The target is an archaeal DUF2958 domain-containing protein, possibly just one domain of it.

Target sequence: MSRKFCDLSSKDLALLPALTFDHSCIGQEIIFMHLYNKKGMNWYLAEYGPISKRFFGFFENKTDGLTSGQCRYEEILAWAKKGPDWEPLIDESWRPVAAGEIPILVEYIKLMILQPDLT

The binder is an antibody Fv, starting from these sequences: VH: EVQLQQSGPELVKPGASVKISCKASGYFFSNLLIHWVKQSHGKSLEWVGYTDDLRNKIGYNQKFKSKATLTLDNSSRTAYMELRSLTSEDSAVYYCVRQINTKKHFNRAYWGQGTTLTVSS VL: DIKMTQSPSSMYASLGERVTITCKASQGISNYLSWFQQKPGKSPKTLIYRTSNLADGVPSRFSGSGSGQDYSLTISSLEYEDMGIYYCLQNYKKPLTFGAGTKLELK

The predicted pose of the binder on its target:
């Protein structure tokens, strides 16, 4: 039932808008795709650059909890090499929704907003 | 696990330039926020500046703005600090420091092993 | 610049003793205060971040507290491996600034 991340076509990836480099309104980013694995990793993907092969989104693992940033397509793909429980799977029930409407992302976004600007 | 590997020690003459590298590794998917810190003679620590690839920003301590150039090569996940017009006052151990802004480790710092720079006539 | 005044500059302590090291910031830093330890010839190791969060692999005998301008690091029961120099760091406002350090020596 759940497709593997490696089974995504270029047409599937084209549903994500192109990478941008100013995320000052990160809670308004639409999360178009959710990936997960049995090891508790989650990828909340908002943007994809087909030339650079990079996503922008939010990422979660057990060690660090949530973070945001970019990751490479190949980095997501490579998790399958650690074993079948590490394989990234597509959340087929996922519907596009703003990051600020996803409860676990909201907690992290609030933490980011409270951080002082070091610039 | 987050790790930072810095380039090896440097012995250089006054007036030269040097470029110190700091490679980040680990299982993180997050952007790199890398600070640089100078430690002179086992004395006080001084912040040189930072690179932040999430916000596409570089910032400097005013004291070091004419001395240091900070860059980041995202593809190799390597930060660089170039120090120019070297004098004996630049002799120090230089650290790269990765700031982690994940939910569990928000605002946590991981230190590189340090790079010893000796400027000798 | 935010000045970090760390005290004491050095101290002698016995095994099993409770040790407290303090940092005072010249203005409020909203708990953006870290503690790290440096042993001779080694790189610094983060102990505490954001005032009271214990870094992974750091023994539970270390704790941090404080708010506003006043922060402290406590070692509940000193061990041999705790000898070294302890620093505080604020990363609330640039330039980031460090305390002068506290050298902790075995009595």

The site spans a loop and strand from Lys62 to Cys71, a helix carrying Glu107, Tyr108, Leu111 and Met112, and the tail from Gln115 to Thr119. Binder residues take the prefix H: (heavy) or L: (light), target residues take none, and numbering is sequential along each chain. All structures and binding effects here are computed, and only experiments could confirm them.

## Candidate 1

What does H:K103T do to the starting design?

Prediction: Binding is greatly improved. In CDR-H3, H:Lys103 had a backbone hydrogen bond with Leu66 and a salt bridge to Glu107. Threonine gives up the bridge, adds a second bond to Leu66's backbone, and packs against Leu66, Glu107, Tyr108 and Leu111. Its hydroxyl and methyl apparently suit this largely nonpolar spot. This becomes the running best.

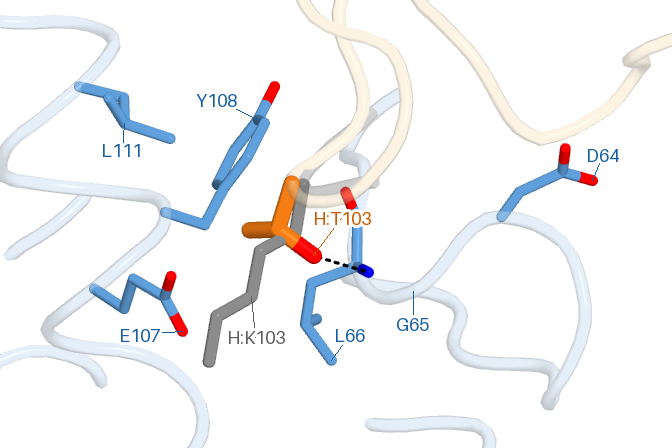
H:K103T near Leu66, Glu107, Tyr108 and Leu111, with the old side chain gray, the new orange and the target blue. Only one of the repeated predictions is pictured each time, with dashes for its possible hydrogen bonds; some don't hold up in repeat predictions, and the text doesn't count them.

## Candidate 2

How does H:F28K/H:K57S/H:F106K compare with the running best?

Prediction: Affinity falls sharply. H:Lys28 forms a salt bridge with Glu75 but approaches the like-charged Arg72. H:Ser57 lets go of Thr119, and H:Lys106 keeps only Leu111 from phenylalanine's contacts with Leu111, Met112 and Gln115. Lost packing probably outweighs the new bridge.

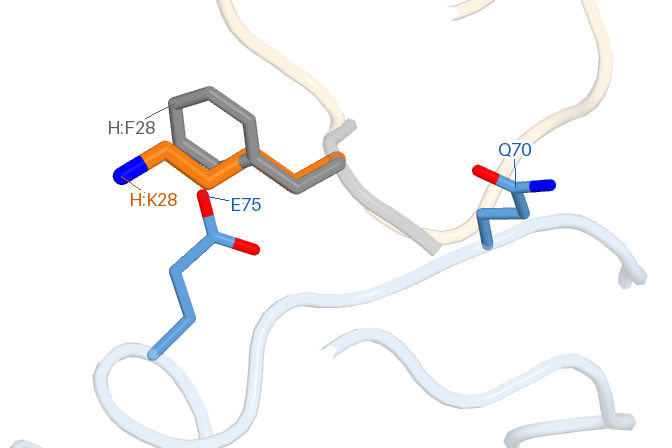
H:F28K beside Gln70 and Glu75.

## Candidate 3

What happens with H:F28W?

Prediction: Binding is essentially unchanged. In CDR-H1, phenylalanine rested against Glu75, whereas tryptophan finds no lasting partner. H:Asn31 gains a hydrogen bond to Ser68, which may compensate. The swap is not kept.

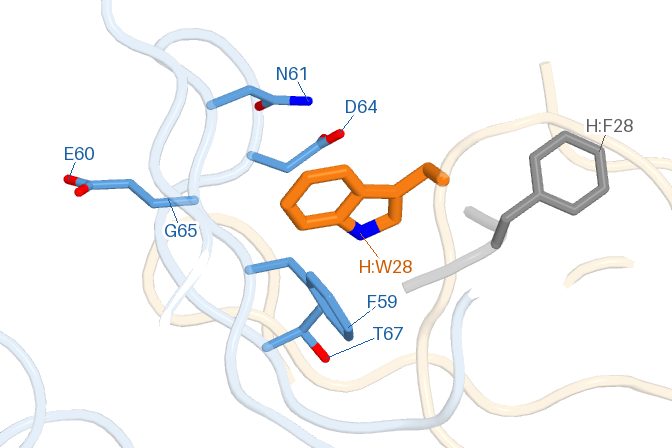
H:F28W near Phe59, Asn61 and Thr67, with the old binder laid onto the new pose.

## Candidate 4

How does H:S30T/H:T103S/H:F106L fare?

Prediction: Binding is strongly reduced. H:Ser103 preserves both Leu66 bonds but, lacking the methyl, no longer reaches Glu107, Tyr108 or Leu111. H:Leu106 loses Met112, and H:Thr30 touches Thr67 without serine's hydrogen bond. Thinner coverage of the helix is a plausible cause.

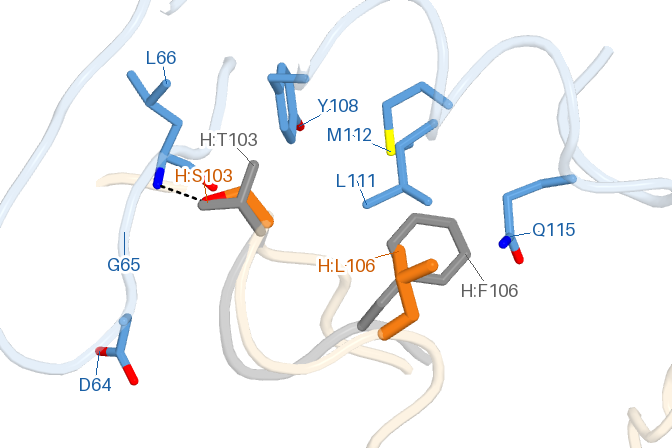
H:T103S/H:F106L near Leu66, Tyr108, Leu111 and Met112.

## Candidate 5

What follows from H:F29L/H:K57S/H:K104E?

Prediction: Affinity falls. H:Leu29 loses the aromatic contact with Phe59, and H:Ser57 again releases Thr119. H:Glu104 keeps the backbone bond with Asp64 but drops lysine's bond to the Lys62 backbone, and brings negative charge near an acidic residue. Any of these could contribute.

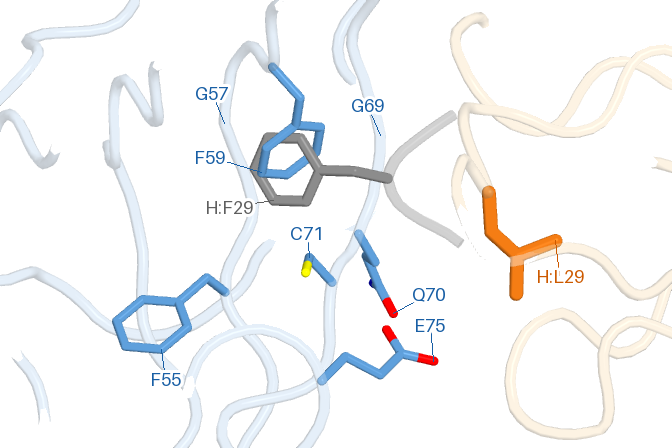
H:F29L near Phe59, Gln70 and Glu75.

## Candidate 6

What is the effect of H:L33Y/H:A109F/L:Y32W?

Prediction: Binding is improved. H:Tyr33 settles against Gln115, which leucine only grazed, and L:Trp32 covers Gln115 as well as tyrosine's partner, Pro116. H:Arg55 gains a hydrogen bond to Gln115, while position H:109 makes no stable contact before or after. Broader rings plausibly fit the tail better, though no swap is tested alone. All three enter the running best.

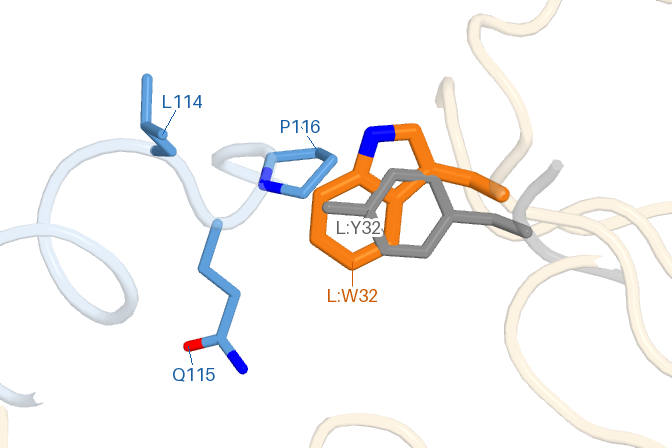
L:Y32W beside Leu114, Gln115 and Pro116.

## Candidate 7

Where does H:F28W/H:H105K/L:K94A lead?

Prediction: Binding is reduced. H:Phe28, which now lies against Phe59, Glu60 and Asn61, becomes a tryptophan facing Trp79. H:Lys105 trades histidine's hydrogen bonds to Asp64 and the Thr63 backbone for an Asp64 salt bridge. L:Ala94 retains Leu118 but loses Thr119. Elsewhere, H:Phe106 slips off Met112 and Gln115, which may add to the cost.

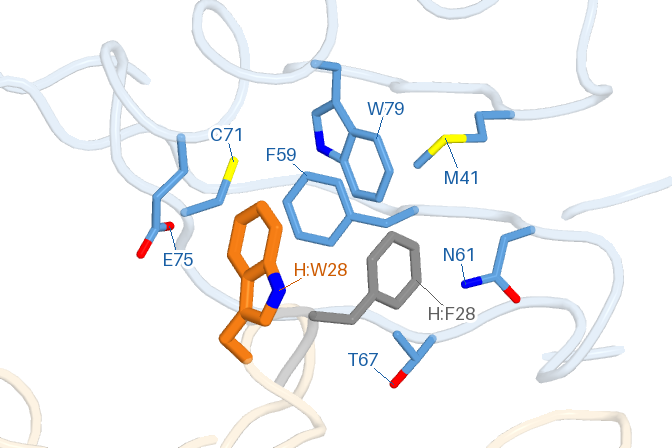
H:F28W among Phe59, Asn61, Glu75 and Trp79.

## Candidate 8

What about H:N101L/H:T103K/H:F106W?

Prediction: Affinity falls. H:Leu101 gains a backbone bond to Tyr108 but cannot replace asparagine's side-chain bond to Gln115. H:Lys103 regains the Glu107 bridge while losing one Leu66 bond and packing against Tyr108 and Leu111. H:Trp106 exchanges Gln115 for Tyr108. The lost hydrogen bonds may matter more than the added bulk.

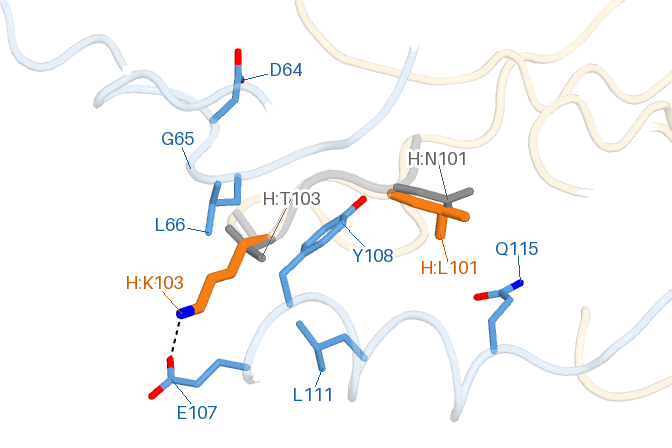
H:T103K/H:N101L near Leu66, Glu107, Tyr108 and Gln115.

## Candidate 9

How does the interface respond to H:R55E/L:K94R/L:L96E?

Prediction: Binding is greatly reduced. In CDR-H2, H:Arg55 bonded to Gln115 and the Met112 backbone; glutamate merely touches Ser24. In CDR-L3, L:Arg94 leaves Leu118 and Thr119 for a salt bridge with Asp117, and L:Glu96 loses leucine's contact with Leu118. Stripping nonpolar cover from Leu118 is likely part of the penalty.

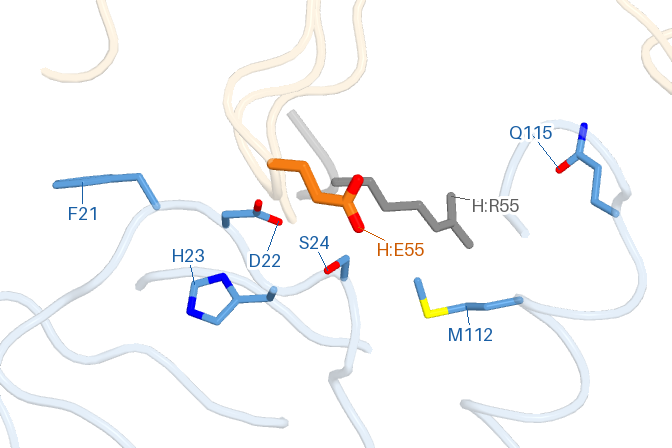
H:R55E near Ser24, Met112 and Gln115.

## Candidate 10

What does H:T103K do alone in the running best?

Prediction: Affinity falls. Lysine bridges to Glu107 and touches Gly65, Leu66 and Tyr108, but threonine's extra Leu66 bond and its Leu111 contact disappear. Together with candidate 1, this suggests that a compact, hydrogen-bonding fit is worth more here than charge pairing.

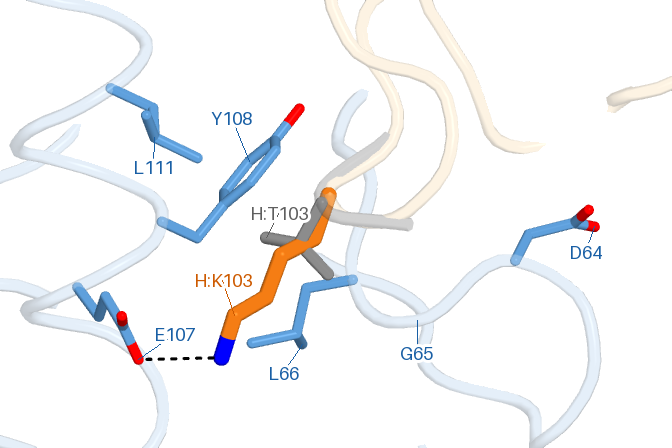
H:T103K near Gly65, Leu66, Glu107 and Leu111.

## Candidate 11

What comes of H:F28T/H:H105K/L:N91H?

Prediction: Binding is reduced. H:Thr28 meets Glu75 instead of Phe59, Glu60 and Asn61, while L:His91 stays peripheral. As in candidate 7, H:Lys105 replaces histidine's hydrogen bonds with an Asp64 salt bridge. That shared swap is a suspect, but both candidates also alter H:Phe28.

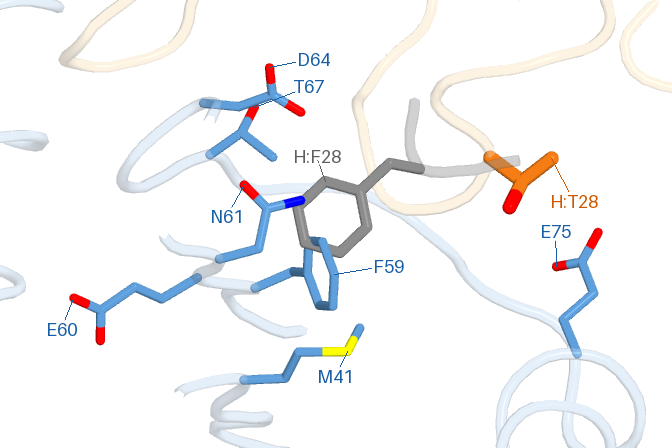
H:F28T near Phe59, Glu60, Asn61 and Glu75.

## Candidate 12

How does H:Y50T/H:N101S/L:N91I compare?

Prediction: Affinity holds about level. H:Thr50 keeps Thr119 but loses Leu118, and L:Ile91 only skims the tail. H:Ser101 gives up Met112, yet preserves the Gln115 hydrogen bond and adds a backbone bond to Thr67. H:Arg55 loses its bonds as H:Tyr33 and H:Gln99 gain others, so the changes seem to cancel. The running best stands.

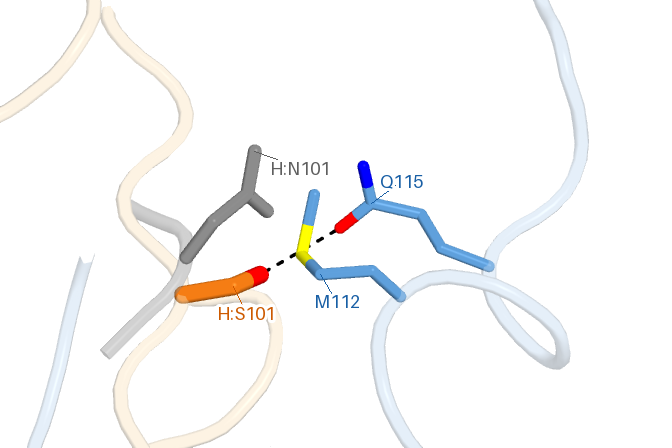
H:N101S beside Met112 and Gln115.

## Candidate 13

What results from H:F28P/H:L54I/H:G59R?

Prediction: Binding is reduced. H:Leu54 had a backbone bond with His23 and nestled against His23, Ile26 and Phe56. Isoleucine, branched nearer the backbone, only brushes Ser68 and Gly69. H:Pro28 loses the ring's packing and H:Arg59 finds no partner. Displacement of CDR-H2 from its hydrophobic patch may be responsible.

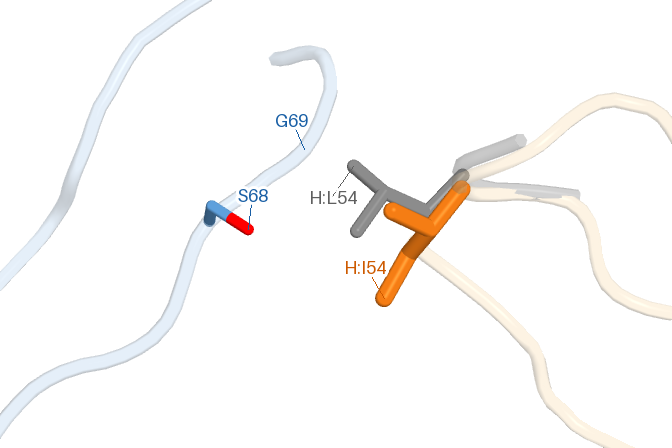
H:L54I near Ser68 and Gly69, with the old binder laid onto the new pose.

## Candidate 14

What does L:N91E/L:Y92N/L:K94A change?

Prediction: Affinity rises. L:Glu91 and L:Asn92 remain at the tail's fringe, like their predecessors, and L:Ala94 keeps Leu118 while losing Thr119. These contacts do not explain the gain. Farther away, H:Phe29 and H:Asn101 gain backbone bonds to Gln70 and Thr67 respectively, suggesting better seating on the strand, although H:Thr103 loses Leu111. The three swaps join the running best.

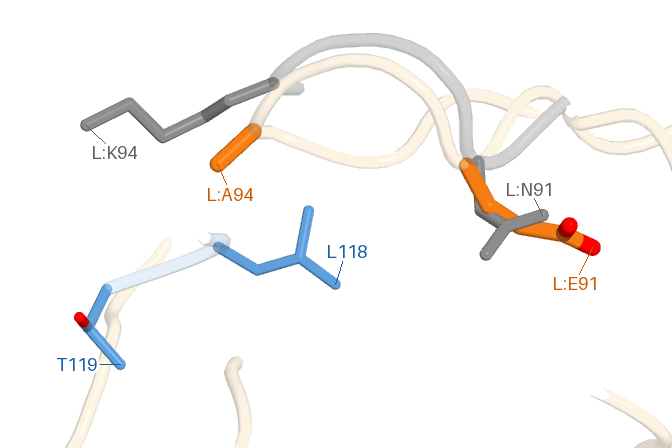
L:K94A/L:N91E near Leu118 and Thr119.

## Candidate 15

What happens with L:R50V?

Prediction: Binding is reduced. In CDR-L2, arginine only just reached Leu111, and valine makes no lasting contact. The effect may be indirect, since the H:Phe29 bond to Gln70, the H:Asn107 bond to Gln115 and the packing of H:Ser30 against Thr67 all vanish.

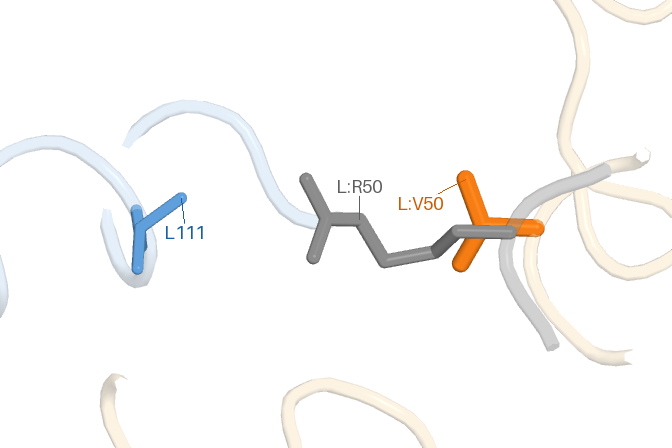
L:R50V near Leu111.

## Candidate 16

How does H:G59H/H:T102N/H:T103E fare?

Prediction: Affinity falls steeply. H:His59 adds packing against Leu118 and Thr119, but H:Asn102 loses threonine's packing against Asp64 and Thr67, keeping just the bond to Asp64's backbone. H:Glu103 retains one Leu66 bond and none of the packing. An acid probably sits poorly so near Glu107.

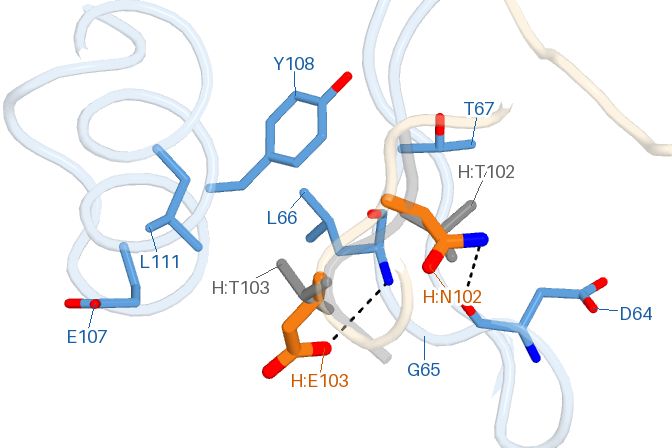
H:T103E/H:T102N near Asp64, Leu66, Thr67 and Glu107.

## What the target wants

The overall best is candidate 14, combining H:L33Y/H:K103T/H:A109F with L:Y32W/L:N91E/L:Y92N/L:K94A. Its modelled interface is confident, and its predicted binding is greatly improved over the start.

Final sequences: VH: EVQLQQSGPELVKPGASVKISCKASGYFFSNLYIHWVKQSHGKSLEWVGYTDDLRNKIGYNQKFKSKATLTLDNSSRTAYMELRSLTSEDSAVYYCVRQINTTKHFNRFYWGQGTTLTVSS VL: DIKMTQSPSSMYASLGERVTITCKASQGISNWLSWFQQKPGKSPKTLIYRTSNLADGVPSRFSGSGSGQDYSLTISSLEYEDMGIYYCLQENKAPLTFGAGTKLELK

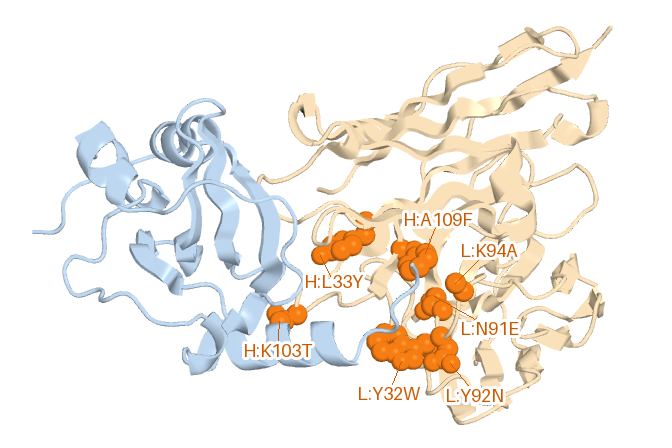
The final complex, with the target pale blue, the binder pale orange and side chains that differ from the start as orange spheres.

The predictions favor a CDR-H3 hydrogen-bonded along the target's backbone from Lys62 to Thr67. The clearest preference is for threonine at H:103, bonding to Leu66 while packing against the helix. Evidence from combined swaps is less certain, but supports keeping H:Thr102, H:Lys104 and H:His105, with a small polar side chain at H:101 to bond with Gln115.

Around this core, the models favor nonpolar contact: H:Phe106 on Leu111 and Met112, H:Phe29 on Phe59, H:Leu54 on Ile26 and Phe56, L:Trp32 on Gln115 and Pro116, and L:Leu96 on Leu118. They also favor retaining L:Arg50 despite its slight contact.

They disfavor lysine at H:103 and, more tentatively, acids near Asp64, Glu107 or Leu118. Avoid trading close packing and hydrogen bonds for salt bridges, an exchange that repeatedly accompanies lower predicted affinity.